Client: Which residue stands out at this site?

Consultant: An arginine on one of the target's helices, close to where the chain turns into a loop. It offers a positive charge and a long side chain to lie against, and a second arginine sits about a turn away.

Client: The target is a rubrerythrin diiron-binding domain-containing protein from Eubacteriales, possibly just one domain of it: METSVPQKLEVYINAELEKAALYRELAKIAPSETARKILLEFANDGQFHLDEFKRIYRSMTGNSYNPEVQPVYLTKPYQDILGKLVLDESGDFRKYEEQYLDTSQNSPLKNAYYRAKTDSNVHALRLLYLLSE

My starting design is this antibody Fv: VH: EVQLVQSGAEVKKPGASVKVSCKASGYTFTSDIIYWVRQAPGQGLEWIGEIDPKLDAANFNEKFKSRATLTVDTSTSTAYLELSSLRSEDTAVYYCARNDTWDYWGQGTLVTVSS VL: DIQMTQSPSSLSASVGDRVTITCKASQNVNKDLAWFQQKPGKAPKGLIRSASTLHSGVPSRFSGSGSGTDFTLTISSLQPEDFATYYCQQYYSVPLTFGQGTKVEIK

Computed backbone of the complex, before any changes:
Amino acid sequence: METSVPQKLEVYINAELEKAALYRELAKIAPSETARKILLEFANDGQFHLDEFKRIYRSMTGNSYNPEVQPVYLTKPYQDILGKLVLDESGDFRKYEEQYLDTSQNSPLKNAYYRAKTDSNVHALRLLYLLSE
Amino acid sequence: EVQLVQSGAEVKKPGASVKVSCKASGYTFTSDIIYWVRQAPGQGLEWIGEIDPKLDAANFNEKFKSRATLTVDTSTSTAYLELSSLRSEDTAVYYCARNDTWDYWGQGTLVTVSS
Amino acid sequence: DIQMTQSPSSLSASVGDRVTITCKASQNVNKDLAWFQQKPGKAPKGLIRSASTLHSGVPSRFSGSGSGTDFTLTISSLQPEDFATYYCQQYYSVPLTFGQGTKVEIK
């Protein structure tokens, strides 16, 4: 069973939406102003990625995909969540890199994947920075 | 202050074409889709289509697809609707609007088609 | 095509009244439903997106609810400036389609 490009975009939109919501909640409990600003920047980056994916989804299908954000409850210590996010973001870098390489040069998805993969890598690096504070 | 400023009223004969412009200001033009709708006198609203200025990609109401062309000029932040093979029932006010949330609308362009 | 049916087509109400307008979609549109207001001779103005989210600057007396096929716009206490025609519109699937409108007149 092959996953279509629109089906993949739905998965990525959901993932970016959940991640952005998580970063916004983490920013509320950040231990420093530097941490708060960085986490809010990551939330804004996630919103940008999902908005790009939504526009491409609409141009491909003629339909909207507008999932609702689920409430986020922080049930683990801040440091533990950041540690997990380092791994999740570095994994997302590899996932989006694979999609970038599989996307034709003329597709608007190639630029969207490039931005998402690059940001995921930067996020992982800056999460490590926040953990070292 | 987001603004969408449309070109002036047009009077056309059946069979002609019309091109309506919609100049955007106060935001990044490529960040939102531009929608085109029309409203015939005393009637409700009818969606013509939309164009994504970043993707340069359009979706159309099938009713208009053979006669409508949507384009953008990102250097002037302007969207265009061209409608060909005009008929008297195409007489309407034509609106551009910013994205499917309908937060900003142009002032409208009256196109009158009469013989 | 998804047809949008509003009711009533028109209504008369007094300042201070609670006004309710309904909109029914012929197919599921999830929450991809907008409401907007149009006054005579003016371009429409957006009120609500995503079935229930008010646009910035819209008075809190306006509210929306619903999901799927049945949607409601409510004006909790009608004001003189609310005298207008109201439209629902789905943006779930192209072609985007509008209700036929509900004219609200003040007694």
């Amino acid at each position: 069973m092959e996953t279509s490009v629109p089906q993949k975009l739905e998965v990525y939109i959901n993932a970016e939406l959940e991640k952005a919501a998580l970063y916004r909640e983490l920013a509320k409990i950040a231990p420093s102003e530097t941490a708060r600003k960085i986490l809010l920047e990551f939330a804004n980056d996630g919103q940008f990625h999902l908005d790009e994916f939504k526009r491409i989804y609409r141009s491909m299908t003629g339909n909207s995909y507008n999932p609702e954000v689920q409430p986020v409850y922080l049930t683990k210590p801040y440091q533990d969540i950041l540690g997990k996010l380092v791994l999740d973001e570095s994994g997302d870098f590899r996932k989006y890199e694979e999609q970038y390489l599989d996307t034709s040069q003329n597709s608007p998805l190639k630029n969207a994947y490039y931005r998402a993969k690059t940001d995921s890598n930067v996020h992982a690096l800056r999460l490590l920075y926040l953990l070292s504070e | 202050e987001v603004q969408l400023v449309q070109s002036g009223a047009e009077v056309k004969k059946p069979g002609a074409s019309v091109k309506v412009s919609c100049k955007a200001s106060g935001y990044t033009f490529t960040s939102d889709i531009i929608y085109w709708v029309r409203q015939a006198p005393g009637q409700g609203l009818e969606w013509i289509g939309e164009i994504d200025p970043k993707l340069d990609a359009a979706n159309f109401n099938e009713k208009f697809k053979s006669r409508a062309t949507l384009t953008v000029d990102t250097s002037t932040s302007t969207a265009y609707l061209e409608l060909s093979s005009l008929r008297s029932e195409d007489t309407a006010v034509y609106y551009c609007a910013r994205n499917d949330t309908w937060d900003y609308w142009g002032q409208g362009t009256l196109v009158t088609v009469s013989s | 095509d998804i047809q949008m049916t509003q009711s009533p087509s028109s209504l008369s109400a007094s300042v201070g009244d609670r006004v309710t307008i309904t909109c029914k979609a012929s197919q599921n549109v999830n929450k991809d439903l907008a409401w907007f207001q149009q006054k005579p001779g003016k371009a429409p103005k957006g009120l609500i997106r995503s079935a229930s989210t008010l646009h910035s600057g819209v008075p809190s007396r306006f509210s929306g609810s619903g999901s799927g096929t049945d949607f409601t716009l409510t004006i909790s206490s009608l004001q003189p400036e609310d005298f207008a025609t109201y439209y629902c519109q789905q943006y779930y699937s192209v072609p985007l389609t509008f209700g036929q409108g509900t004219k609200v007149e003040i007694k």

Consultant: All structures and outcomes here are computed, so read every effect on binding as a prediction. H: and L: mark the antibody's heavy and light chains, each numbered sequentially, and residues without a prefix belong to the target.

The two arginines are R58 and R55. They share the helical part of the site with F48, E52, I56, S59 and P108, while G62, N63, S64, N66 and E68 lie in the loop. The heavy chain mainly faces the helices, and the light chain mainly follows the loop.

Client: The first candidate is H:D52L, in CDR-H2, where the aspartate forms a salt bridge with R55. How does it fare?

Consultant: It is less likely to bind, by the model, so the start remains the working design. No reliable pose emerges. Leucine has a similar branched shape but no charge, which probably leaves R55 short of a partner.

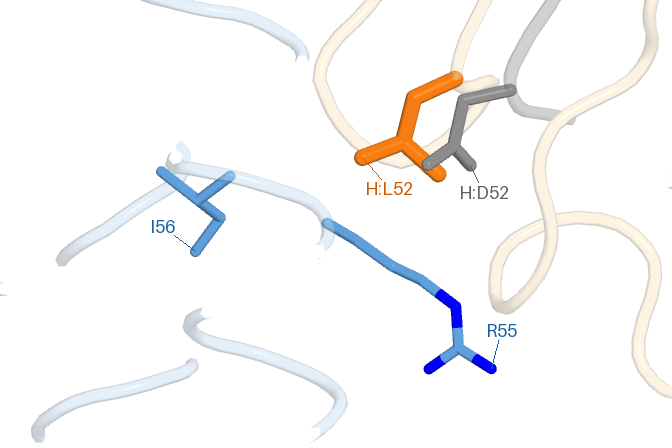
H:D52L beside R55 and I56, with the old side chain gray, the new one orange and target residues blue. In every panel, a dashed line is a polar contact in that particular model; a bond that most other predictions lack is treated as absent in the text.

Client: What about L:Y92K in CDR-L3? The tyrosine's backbone makes a hydrogen bond with the backbone of S64.

Consultant: The calculation favors it, and it becomes the working design. Lysine keeps the same backbone bond, so the aromatic ring appears dispensable. No new contact explains the gain.

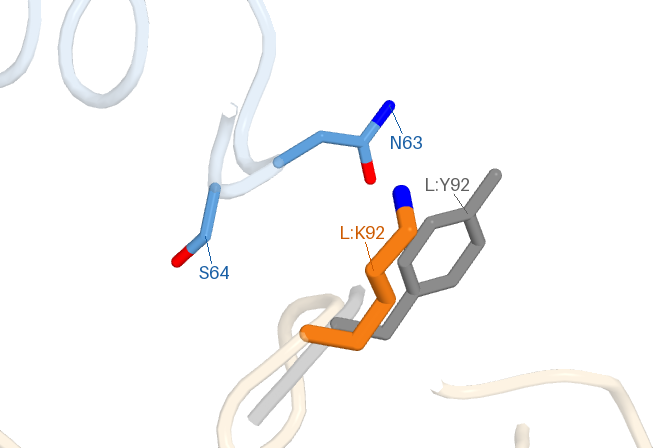
L:Y92K with target residues N63 and S64.

Client: Then H:I33P, in CDR-H1. The isoleucine only grazes R55 and R58.

Consultant: The model finds it about as likely to bind, and the replacement is not kept. Proline brushes R55 alone, while H:K54 gains packing against E52. With so little contact at position 33, there may be little to lose.

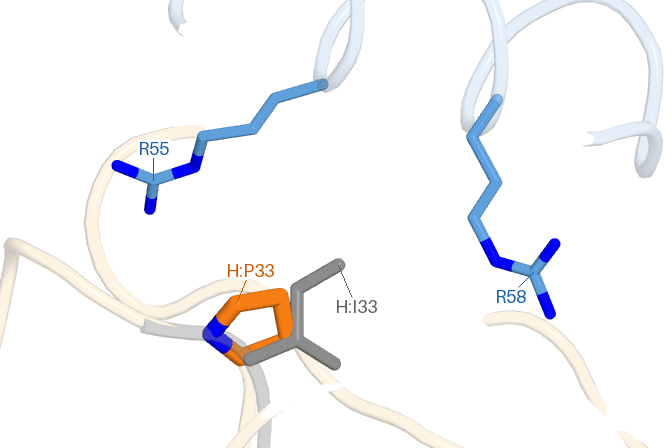
H:I33P with the target's R55 and R58.

Client: L:S93 in CDR-L3 has a hydrogen bond to N63. What happens with L:S93A?

Consultant: The calculation has no real preference, so serine stays. Alanine loses that bond and sits lightly against G62 and N63, and elsewhere H:L55 stops packing against R55. The serine's bond seems to contribute little.

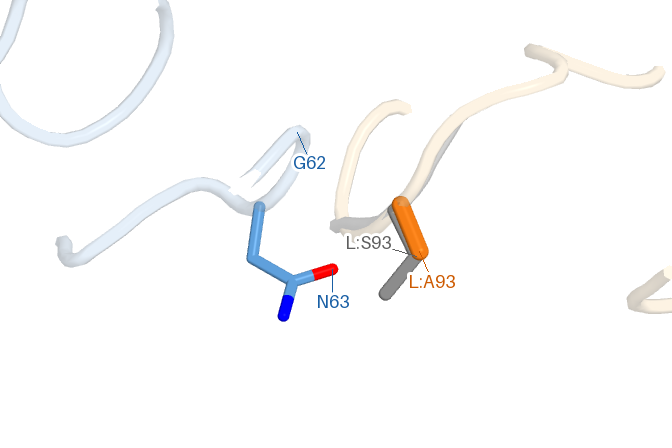
L:S93A next to G62 and N63.

Client: And L:S93T, replacing that same serine at N63?

Consultant: This candidate is neither favored nor disfavored, and the working design stands. Threonine keeps a hydroxyl and the hydrogen bond to N63. Taken with alanine, it suggests that several small side chains serve equally well here.

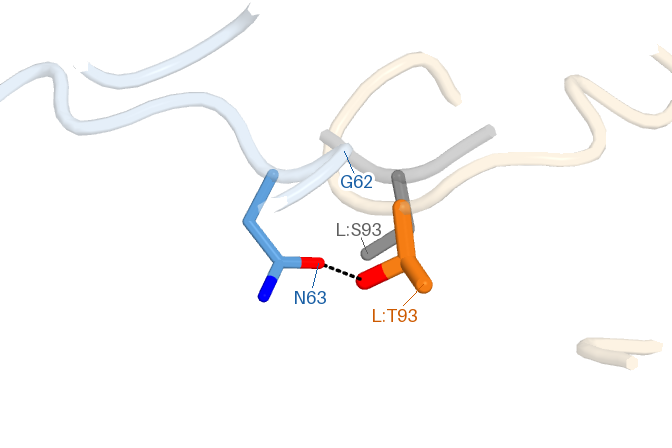
L:S93T next to G62 and N63.

Client: In CDR-L1, L:D32 both hydrogen-bonds to N66 and packs against it. What does L:D32P do?

Consultant: It is far less likely to bind, by the model, and is dropped. The complex has no dependable pose. Proline's side chain cannot hydrogen-bond to the asparagine's amide, and its ring restricts the backbone, so either a lost contact or a distorted CDR could be responsible.

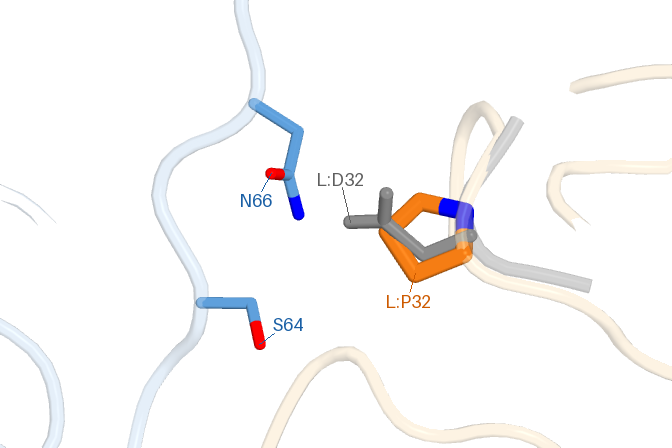
L:D32P with the target's S64 and N66.

Client: Now H:S31H, H:Y35H and H:D52T together. H:S31 bonds to R55 through backbone, H:Y35 just reaches R58, and H:D52 has its salt bridge with R55.

Consultant: The calculation disfavors the set, and none of it is carried forward. Both histidines keep the contacts of the residues they replace, but threonine finds no lasting partner. R55 also loses its hydrogen bond with H:T30 and its packing with H:L55. The missing salt bridge is a plausible cause, in line with H:D52L, though three simultaneous replacements leave the blame uncertain.

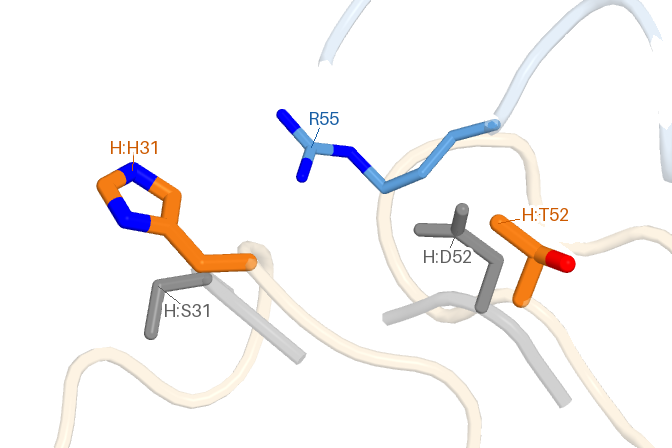
H:S31H and H:D52T around R55.

Client: How about H:N59W in CDR-H2? The asparagine lies at the edge of R58, S59 and G62, with only faint contact.

Consultant: By the model, binding becomes much less likely, so asparagine stays. There is no trustworthy pose to inspect. Tryptophan may be too large for the space where the target's helix ends; a light contact need not mean spare room.

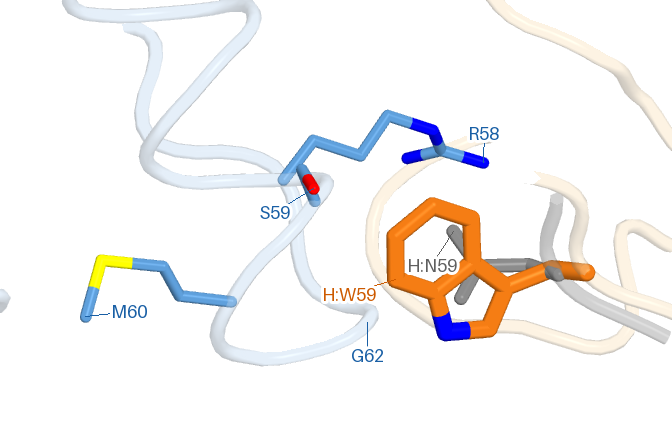
H:N59W with target residues R58, S59, M60 and G62.

Client: Next is L:L96D, in CDR-L3. The leucine only skims R58.

Consultant: This one is more likely to bind, by the model, and joins L:Y92K in the working design. Aspartate forms a salt bridge with R58, which already pairs with H:E50. The gain probably comes from replacing a nonpolar neighbor with a complementary charge, so that both antibody chains now offer the arginine a carboxylate.

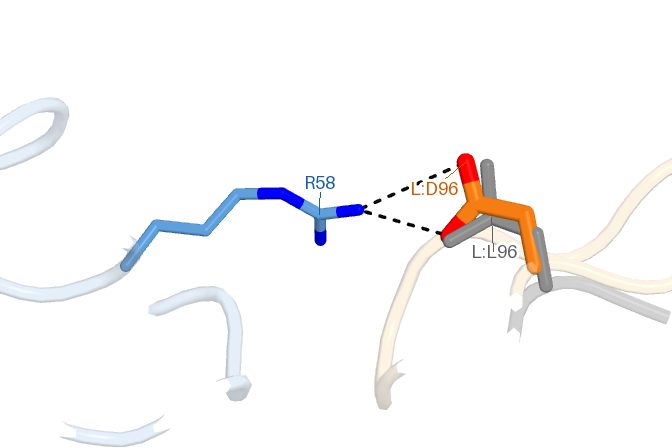
L:L96D beside the target's R58.

Client: H:T30 in CDR-H1 makes a backbone hydrogen bond to R55. What does H:T30Y bring?

Consultant: The predicted chance of binding hardly moves, and threonine is retained. Tyrosine makes the same bond and adds no contact. A bond through the binder's backbone can often survive a very different side chain.

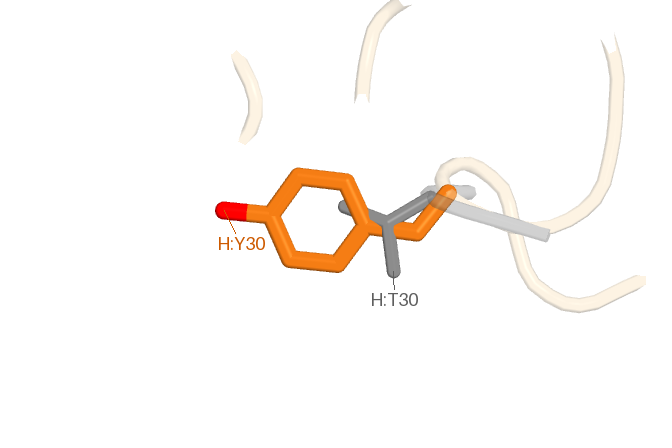
H:T30Y, with no target residue near enough to be drawn.

Client: Consider H:I33P again, this time with H:D100S and L:Y91Q. H:I33 now grazes only R55, H:D100 in CDR-H3 has no steady hold on the target, and L:Y91 in CDR-L3 makes backbone hydrogen bonds to R58 and S64.

Consultant: The combination is favored by the calculation, and all three enter the working design. Proline still grazes R55, serine has no steady contact either, and glutamine preserves both backbone bonds. The contacts therefore do not explain the improvement. H:I33P alone made little difference in an earlier background, and the other two are not tested separately, so no single replacement earns the credit.

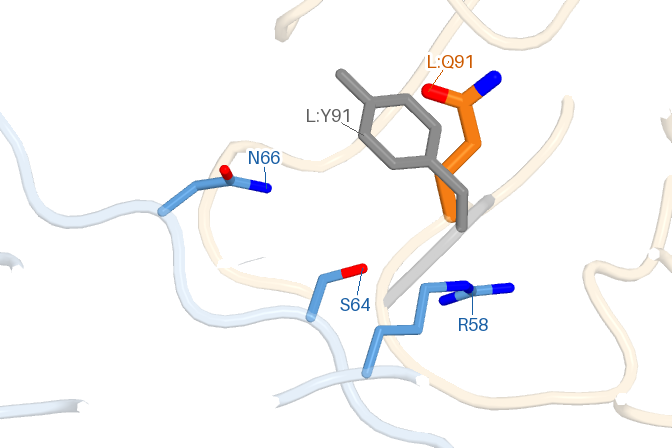
L:Y91Q with R58, S64 and N66 of the target.

Client: What about H:L55W, H:N59Y and L:D32Y? H:L55 in CDR-H2 packs against R55, I56 and P108. H:N59 lightly touches R58, S59 and G62, and L:D32 bonds to and rests against N66.

Consultant: The calculation strongly disfavors this candidate, leaving the working design as it is. No convincing pose is found. Three large rings may crowd the interface, and the aspartate facing N66 is gone. That fits the earlier results at H:N59 and L:D32, but says little about H:L55W on its own.

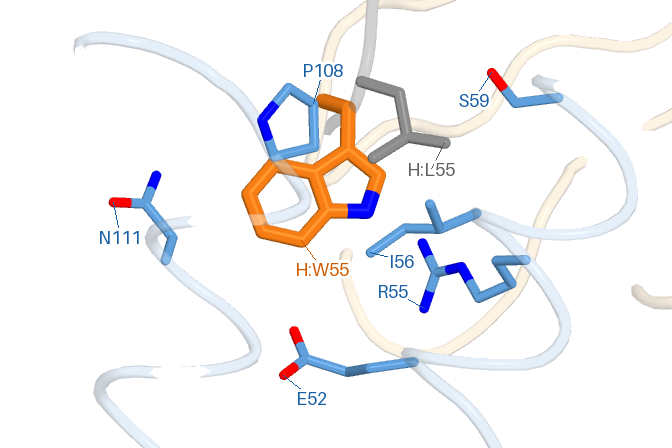
H:L55W among target residues E52, R55, I56, S59, P108 and N111.

Client: Another set is H:K54R, L:S93F and L:V94P. H:K54 in CDR-H2 has a salt bridge with E52, and L:S93 bonds to N63. L:V94 packs against G62 and shares a backbone-to-backbone hydrogen bond with it.

Consultant: The model makes it far less likely to bind, and it is set aside. Again the pose is uncertain. Proline lacks the backbone NH that may supply the bond to G62, and phenylalanine is much bulkier than the residues tolerated at L:S93. Arginine keeps the lysine's charge, though with a different shape. Their effects cannot be separated.

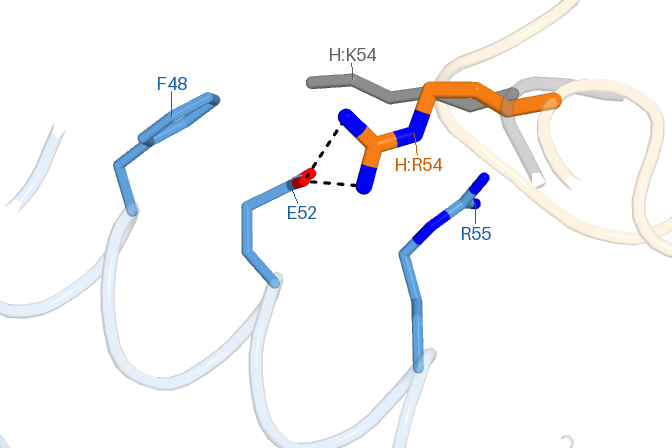
H:K54R with the target's F48, E52 and R55.

Client: And H:L55Q, L:D32Q and L:D96Y? The leucine lies against R55, I56 and P108, L:D32 engages N66, and L:D96 pairs with R58.

Consultant: These are heavily disfavored by the calculation and are not adopted. No pose is firm enough to read contacts from. The set puts a polar group on a largely nonpolar patch, lengthens and neutralizes the partner of N66, and removes a charge from beside R58. Any or all of these could contribute.

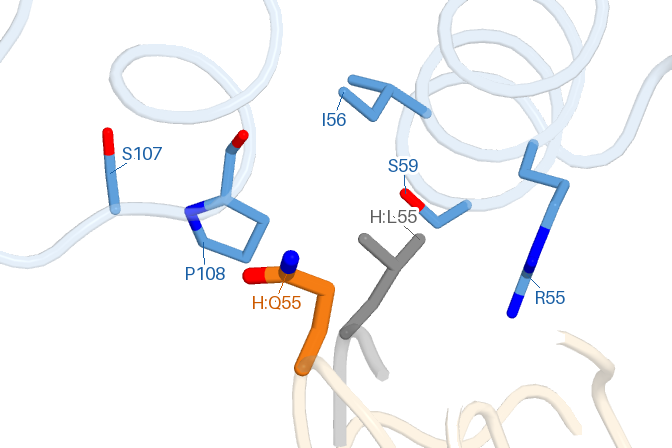
H:L55Q laid onto the earlier design's pose, with R55, I56, S59, S107 and P108.

Client: Which design comes out best overall?

Consultant: The one carrying H:I33P, H:D100S, L:Y91Q, L:Y92K and L:L96D. By the model it is far more likely to bind than the start, and its interface is predicted with confidence. Its sequence is: VH: EVQLVQSGAEVKKPGASVKVSCKASGYTFTSDPIYWVRQAPGQGLEWIGEIDPKLDAANFNEKFKSRATLTVDTSTSTAYLELSSLRSEDTAVYYCARNSTWDYWGQGTLVTVSS VL: DIQMTQSPSSLSASVGDRVTITCKASQNVNKDLAWFQQKPGKAPKGLIRSASTLHSGVPSRFSGSGSGTDFTLTISSLQPEDFATYYCQQQKSVPDTFGQGTKVEIK

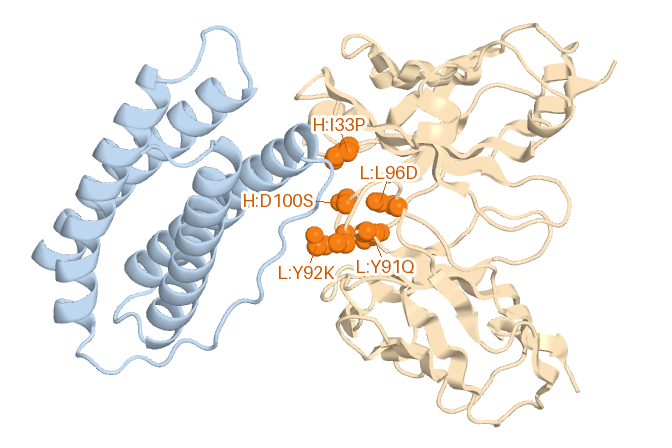
The whole final complex, with the target pale blue, the binder pale orange and side chains that differ from the start as orange spheres.

Client: So what does this target want from a binder?

Consultant: The predictions favor acidic partners for its two arginines: H:D52 for R55, and H:E50 with L:D96 for R58. The best design also pairs H:K54 with E52 and L:K31 with E68, and lays the nonpolar H:L55 against R55, I56 and P108, although those positions are never varied alone.

Along the target's loop, the predictions favor keeping the aspartate at L:D32 for N66, and the CDR-L3 backbone bonds from L:Q91, L:K92 and L:V94 to R58, S64 and G62. Side chains have some freedom at H:T30 and light-chain positions 91 and 92, where the bonds run through backbone, and serine, alanine or threonine will do at L:S93.

The calculation argues against removing the acids beside the arginines, placing a large ring at H:N59, or putting proline at L:D32. Bulk at L:S93 and proline at L:V94 are also suspect, though only on the evidence of a combined candidate.